Scientist: The target is a WG repeat-containing protein from Bacteroidales: MDSTNWVFVDKEMNIISEEYEDVQPFNEGYAAVKKNNLWGYIDTTFQVKISYKYDQCSSFKNGLASFEIRGGKSLIIEGYINKKGEVVWQKEYSNWQ

The starting binder is a nanobody: QVQLVESGGGVVQAGGSLRLSCAASGSTLSSYNVAWYRQAPGNVRRLVAAISSSGSTINYEDSVRGRFTISRDNAENTVSLQMNSLKPEDTAIYYCNVLMRPGGGGAFKSSWGQGTQVTVSS

Predicted starting complex, target first:
Amino acid sequence: MDSTNWVFVDKEMNIISEEYEDVQPFNEGYAAVKKNNLWGYIDTTFQVKISYKYDQCSSFKNGLASFEIRGGKSLIIEGYINKKGEVVWQKEYSNWQ
Amino acid sequence: QVQLVESGGGVVQAGGSLRLSCAASGSTLSSYNVAWYRQAPGNVRRLVAAISSSGSTINYEDSVRGRFTISRDNAENTVSLQMNSLKPEDTAIYYCNVLMRPGGGGAFKSSWGQGTQVTVSS
Repeated sequence: MDSTNWVFVDKEMNIISEEYEDVQPFNEGYAAVKKNNLWGYIDTTFQVKISYKYDQCSSFKNGLASFEIRGGKSLIIEGYINKKGEVVWQKEYSNWQ
Repeated sequence: QVQLVESGGGVVQAGGSLRLSCAASGSTLSSYNVAWYRQAPGNVRRLVAAISSSGSTINYEDSVRGRFTISRDNAENTVSLQMNSLKPEDTAIYYCNVLMRPGGGGAFKSSWGQGTQVTVSS
């Protein structure tokens, strides 16, 4: 069975994080990581600082990261969060017919 | 992708020796960082020994340093763990782990073998 997941390691090649379904590189002290098909963010000590809840997200740049949350009935919320996970701006729309 | 098979486990008396082998198919182990982990009953999987793809960096857990030797054999496409002076506390399932592609920022893709049981009787 092929069980391939992403991990972070230290300089001595020790695995020092949980296994993730996907990862983005650390930037500005945070890395986006994916578990149970949702993204969240960990800090450099590999503690979850922003909980898993985003369907898509970016790395932090200038203190902000973009996100997307897909709600029920084709609702889409997209916007930006700060490093505390607080929404600083968002826009929502729905694709209904 | 890469498939890993551990072998060489078994039952041995305290003070004895075993040699574990991790063989790969589907890819060449010389391109990857390889480590042995072990998991005792009721415990988490812990690093035992690791060897870099170049062979230039080798790390051991403190409790096995001086007793265990990790080595790679590129001609055989294997990585081995020679275990000497075995103790009952070395009893565990031993897993081979491959760290494949660096993702930047310390991230790697990781693959595991199925494990091989080592039992050290007193």

Numbering runs sequentially along each chain, not by an antibody scheme. How does the nanobody sit?

Colleague: Nothing here is measured in a lab; the structures and the effect of every substitution are computed. CDR3 lies alongside a target strand, with binder Gly106, Phe108 and Ser110 making backbone hydrogen bonds to target Val9, Val7 and Asn5. Binder Asn33 and Ser52 rest against target Met13. In the framework, Tyr37 and Trp112 meet target Ile15, and Trp112 hydrogen-bonds to target Glu19.

Scientist: The first round is G105P/F108G, in CDR3. Gly105 grazes target Phe8 and Phe26, while Phe108 bonds to target Val7 and covers Val9. What happens?

Colleague: It scores far below the starting design, with no reliable placement on the target. Losing the ring probably strips away packing and loosens the strand, while proline may restrict the loop. Either could be responsible.

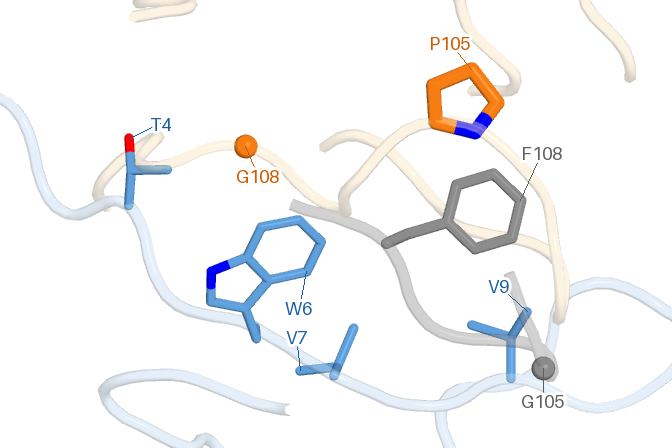
G105P/F108G laid onto the earlier design's pose near target Trp6, Val7 and Val9, with old side chains gray, new ones orange and target residues blue. Throughout, dashed lines are the polar contacts of just the one model drawn; the text follows the consensus of the predictions, so the two can differ.

Scientist: What about G103L/G106I? Gly103 brushes target Trp6, and Gly106 makes the backbone bond to Val9.

Colleague: The pair is computed to be unfavorable. Leu103 lies against target Trp6, and Ile106 reaches Phe8 and Phe26 while keeping its bond. Added contact isn't enough, perhaps because the loop needs glycine's flexibility.

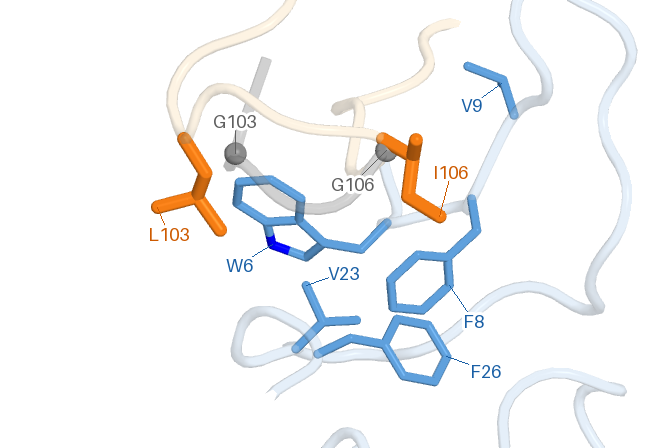
G103L/G106I beside target Trp6, Phe8, Val9 and Phe26.

Scientist: Next is A50I/A107I. Ala50, in CDR2, just reaches target Met13, and Ala107 sits against target Phe8.

Colleague: That is a poorer predicted binder, and its position is uncertain. One of the larger side chains may crowd the interface, but this round can't say which.

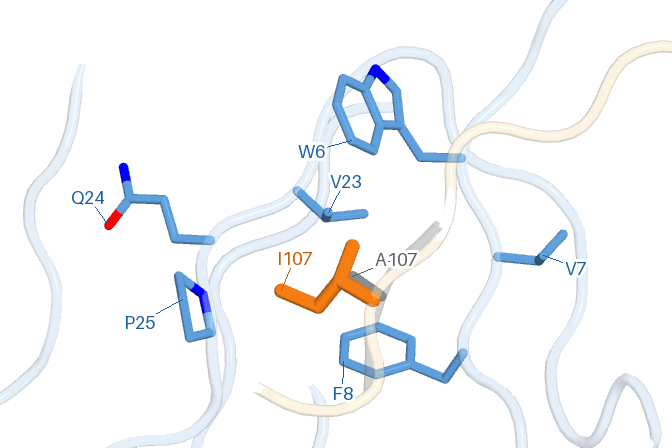
A107I among target Trp6, Phe8, Val23 and Pro25.

Scientist: And F108Y/S110T? Both residues pair with the target strand, Phe108 covering Val9 and Ser110 touching Val7.

Colleague: This scores above the start and becomes the parent sequence, the design that further substitutions build on. Both positions keep their contacts, though binder Ser111 loses a hydrogen bond to target Thr4. The contacts don't explain the gain, but threonine's preference for strands may help.

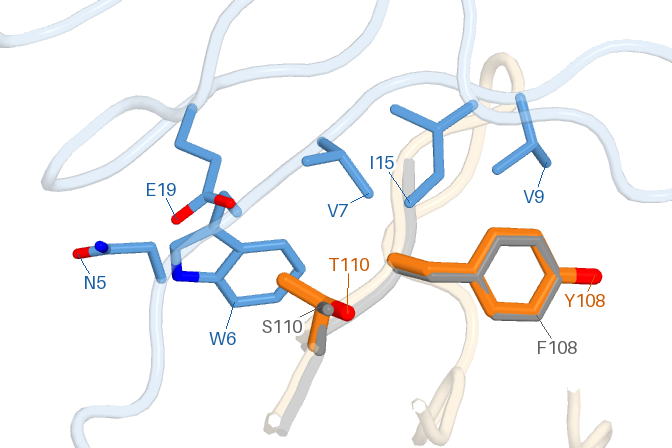
F108Y/S110T along target Asn5, Val7 and Val9.

Scientist: How about N97Y/G103W? Within CDR3, Asn97 skims target Ile15, and Gly103 skims Trp6 and Pro25.

Colleague: It is expected to reduce affinity. Tyr97 settles on target Ile15, Trp103 spreads over Trp6, Val23, Gln24 and Pro25, and binder Thr110 adds a bond to the Asn5 backbone. However, binder Trp112 leaves Ile15, so tyrosine may merely displace an existing contact. Losing the glycine could also cost something.

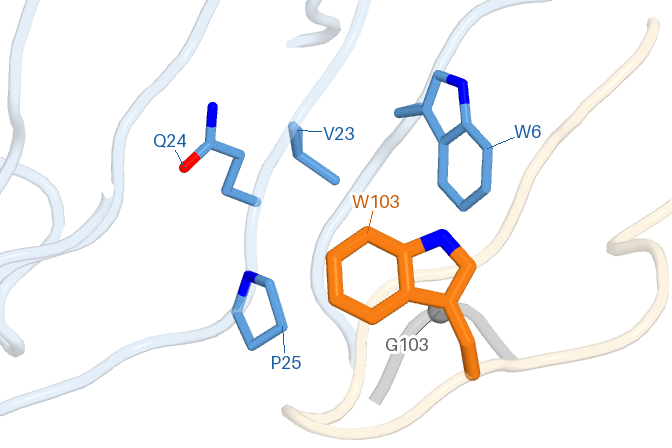
G103W against target Trp6, Val23, Gln24 and Pro25.

Scientist: Then G103T/T110P. Gly103 has those same light contacts, while Thr110 bonds to the target's Asn5 backbone and touches Val7.

Colleague: The pair is predicted to destabilize the complex severely, and no dependable pose emerges. Proline lacks a backbone NH and suits strand pairing poorly, making it the likelier culprit, though Thr103 may contribute.

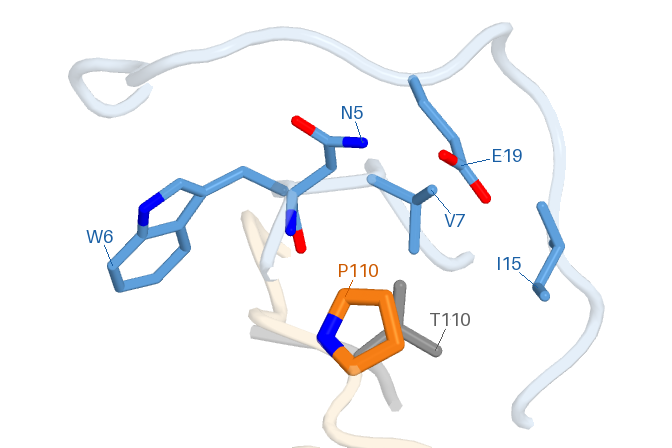
T110P near target Asn5, Val7 and Glu19.

Scientist: What of N33S/A107G? Asn33, in CDR1, now only brushes target Met13, and Ala107 rests on Phe8.

Colleague: It scores about level with the parent sequence, which stays. Ser33 still brushes target Met13, and Gly107 only grazes Trp6, Val7, Phe8 and Val23. Binder Pro102 gains contact with Trp6 while Gly106 loses its bond to Val9, so the changes may cancel.

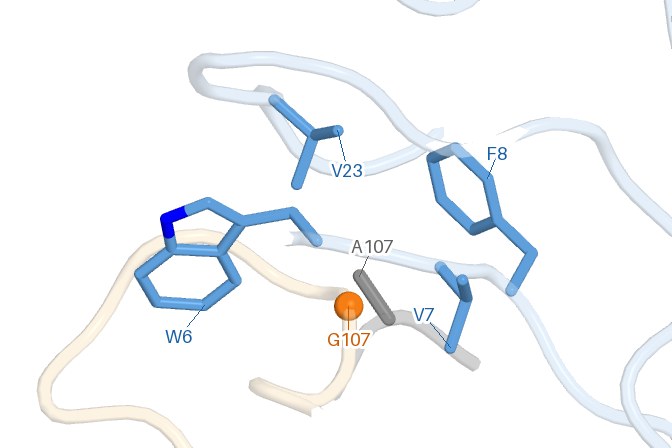
A107G beside target Trp6, Val7, Phe8 and Val23.

Scientist: Now N59Y/S111L. Asn59, in CDR2, lightly touches target Glu12, and Ser111, in CDR3, lightly touches Ser3 and Thr4.

Colleague: This is computed to be strongly unfavorable. Tyr59 finds no lasting partner, and Leu111 leans on target Thr4. Greasier side chains may suit these polar neighbors poorly, but the contacts hardly explain so large a drop.

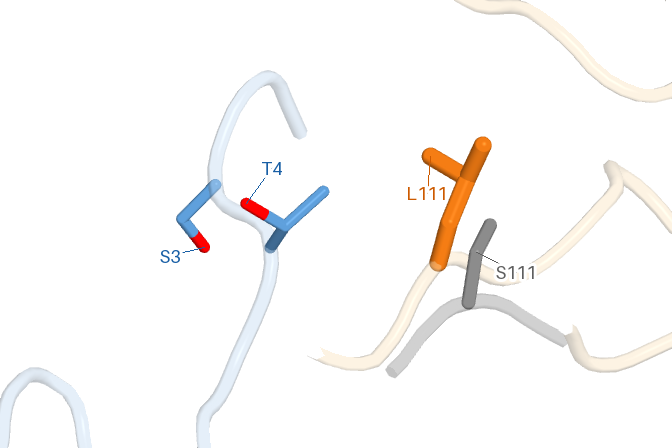
S111L next to target Ser3 and Thr4.

Scientist: Take N33Y/A107I. Again, Asn33 is just within reach of target Met13, and Ala107 sits on Phe8.

Colleague: It is a better predicted binder and becomes the parent sequence. Tyr33 packs against target Met13, and Ile107 spans Trp6, Phe8, Val23 and Pro25. Binder Thr110 picks up Glu19, while Trp112 leaves Ile15. Both substitutions plausibly cover more hydrophobic surface. That also casts suspicion on A50I in the earlier pairing, although the parent sequence differed.

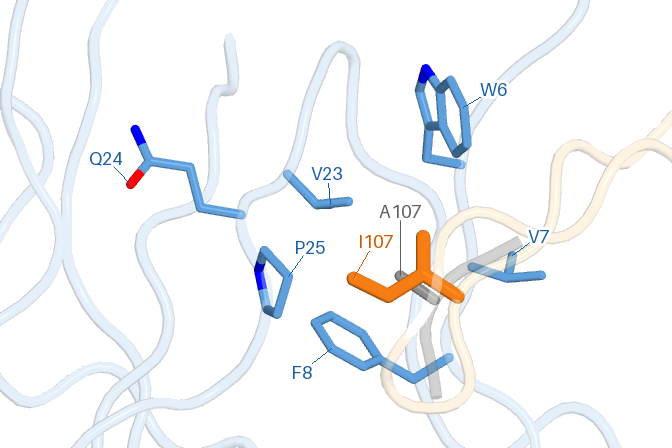
A107I facing target Trp6, Phe8, Val23 and Pro25.

Scientist: What does N97K/Y108W do? Asn97 grazes target Ile15. Tyr108 bonds to Val7 and lies against Val9 and Met13.

Colleague: It scores far below the parent sequence, without a trustworthy pose. Lysine may bring charge too near the hydrophobic target Ile15, or tryptophan may overfill a space that accepts phenylalanine and tyrosine.

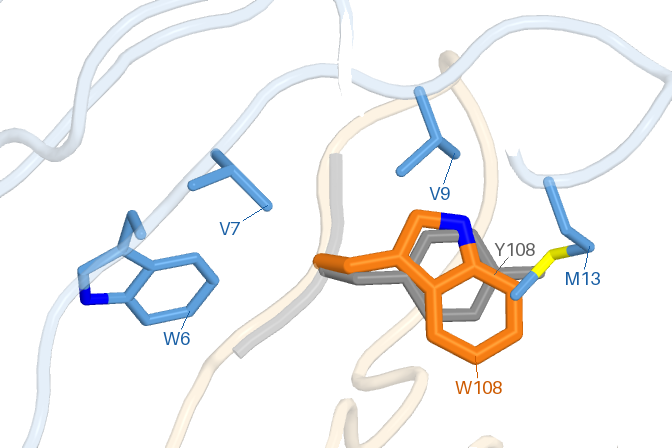
Y108W near target Val7, Val9 and Met13.

Scientist: And L99W/I107R? Leu99, in CDR3, contacts target Val9, Met13 and Ile15, while Ile107 covers the patch around Phe8.

Colleague: Expected affinity falls sharply, and the binder can't be placed with confidence. Both sites are hydrophobic, so I suspect excess bulk at 99, misplaced charge at 107, or both.

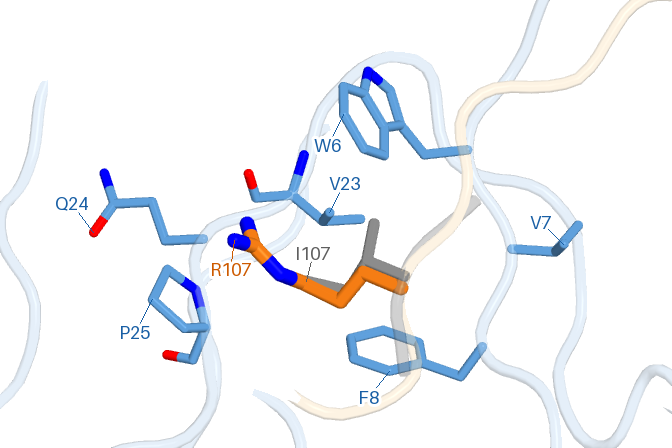
I107R among target Trp6, Phe8, Val23 and Pro25.

Scientist: Consider L99F/G106N. Leu99 has those same partners, and Gly106 bonds to the target's Val9 backbone.

Colleague: This is a much poorer predicted binder. Phe99 keeps only target Met13. Asn106 retains its bond and adds another, plus packing, at Val9. Binder Tyr37 gains contacts with Met13 and Ile15, and Thr110 trades Glu19 for an extra bond to Asn5. The new bonds apparently can't make up for losing leucine's fit or glycine's freedom.

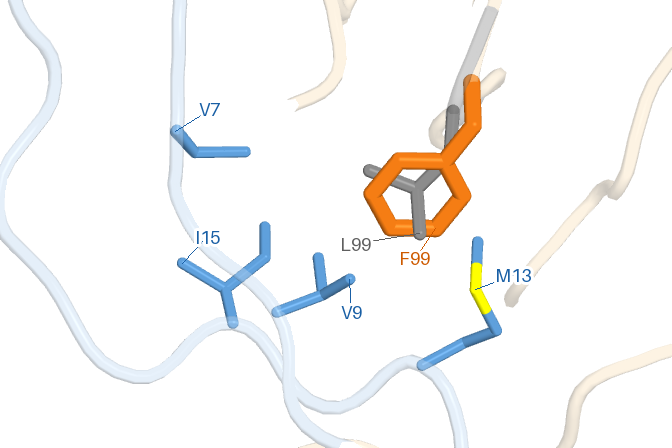
L99F beside target Val9, Met13 and Ile15.

Scientist: Next comes P102R/K109R, in CDR3. Pro102 has no consistent target contact, and Lys109 lies on target Thr4 and Trp6.

Colleague: The pair is predicted to stabilize the complex and is carried forward. Arg102 rests on target Trp6, forms a salt bridge with Asp22 and hydrogen-bonds to the Val23 backbone. Arg109 also meets Trp6, while binder Leu99 lets go of Met13. Arginine suits an aromatic ring beside an acidic residue, which may explain the gain, though neither substitution is tested alone.

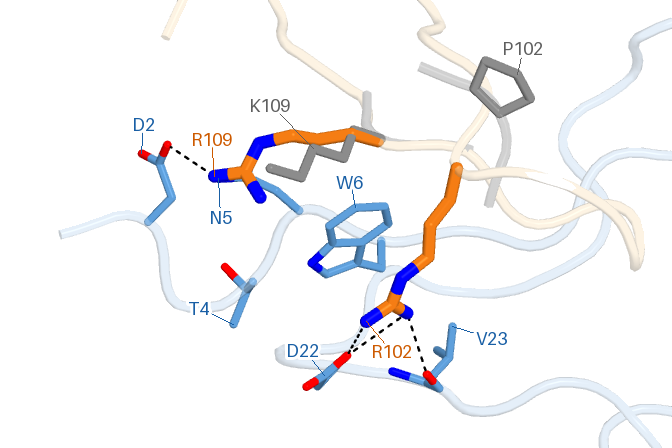
P102R/K109R around target Trp6, Asp22 and Val23.

Scientist: What about Y108R/T110S? Both old residues pair with the target strand. Tyr108 also touches Val9 and Met13, and Thr110 touches Asn5, Val7 and Glu19.

Colleague: That is computed to be highly unfavorable, with no convincing pose. The starting design accommodates serine at 110, so the stronger suspect is a charge replacing the ring over target Val9.

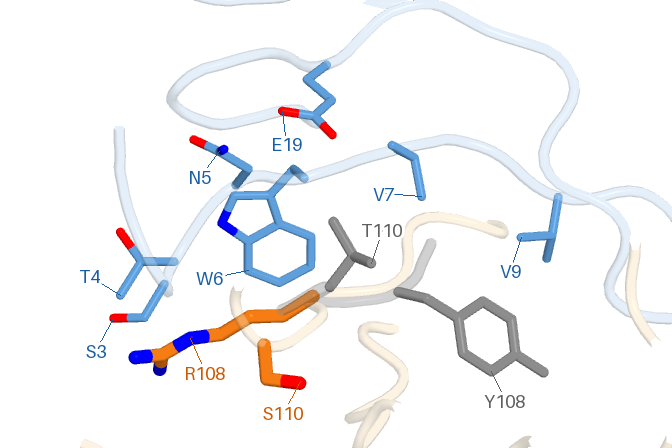
Y108R/T110S along target Asn5, Val7, Val9 and Glu19.

Scientist: Then S31N/Y33I, in CDR1. Ser31 makes no lasting contact, and Tyr33 lies against target Met13.

Colleague: It is expected to enhance affinity and becomes the parent sequence. Asn31 remains unengaged, and Ile33 stays on target Met13. Binder Ala50 now meets Met13 as Tyr108 leaves it, and Asn59 bonds to the target's Glu12 backbone. The more compact isoleucine may let CDR2 settle closer, though an indirect effect of Asn31 is possible.

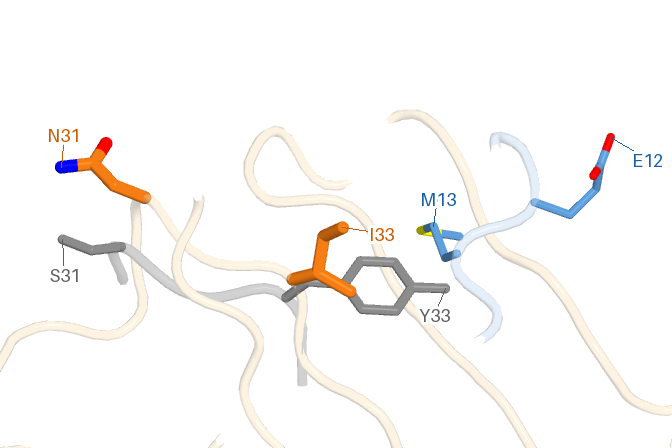
S31N/Y33I near target Glu12 and Met13.

Scientist: And A50I/T110L? Ala50 rests on target Met13. Thr110 bonds to Asn5 and touches Val7 and Glu19.

Colleague: It scores well below the parent sequence, a large drop. Ile50 reaches target Met13 and Ile15, and Leu110 keeps the backbone bond and its contacts with Val7 and Glu19. Binder Tyr37 and Leu47 meet Ile15, and Arg45 forms a salt bridge with Glu19. But binder Leu99 loses Val9 and Ile15, and Trp112 loses its bond to Glu19. The extra bulk seems to shift the nanobody toward framework contacts at CDR3's expense.

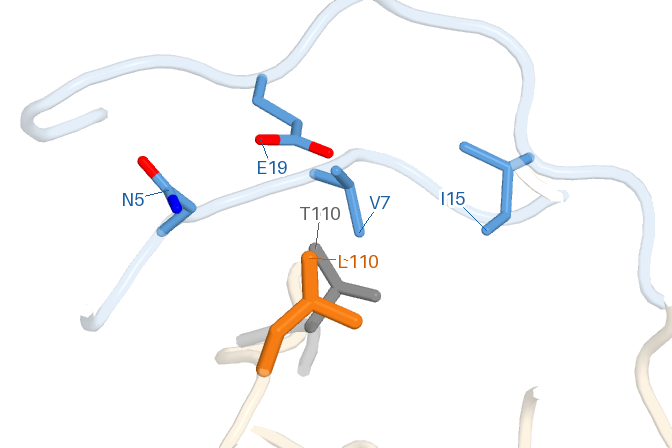
T110L beside target Asn5, Val7, Ile15 and Glu19.

Scientist: Which design comes out best overall?

Colleague: The one carrying S31N/N33I/P102R/A107I/F108Y/K109R/S110T. It is a far better predicted binder than the start, with a confidently modelled interface: QVQLVESGGGVVQAGGSLRLSCAASGSTLSNYIVAWYRQAPGNVRRLVAAISSSGSTINYEDSVRGRFTISRDNAENTVSLQMNSLKPEDTAIYYCNVLMRRGGGGIYRTSWGQGTQVTVSS

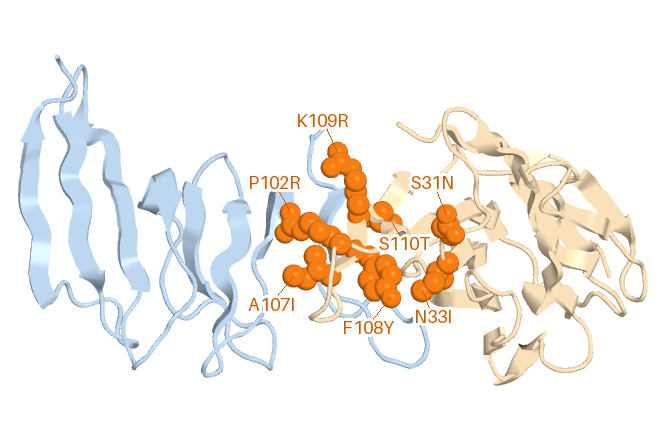
The final complex, with the target pale blue, the binder pale orange and side chains that differ from the start as orange spheres.

Scientist: So what does this target want from a binder?

Colleague: The predictions favor a CDR3 that pairs its backbone with target Val9, Val7 and Asn5, using glycine at binder position 106, tyrosine or phenylalanine at 108, and a small polar residue at 110, probably best threonine. They favor isoleucine at 107 for the patch of target Trp6, Phe8, Val23 and Pro25, and arginines at 102 and 109 against Trp6, with Arg102 reaching Asp22.

Elsewhere they favor modest hydrophobic side chains: binder Ile33 and Ala50 on target Met13, and Leu99 on Val9 and Ile15. Binder Asn59 and Trp112 supply hydrogen bonds to target Glu12 and Glu19.

Substitutions come in pairs, so individual blame is tentative. Still, the predictions argue against proline in the paired strand, charge at 107 or 108, extra bulk at 50, 97, 99 or 110, and replacing the glycines at 103, 105 and 106, even when a larger side chain adds contacts.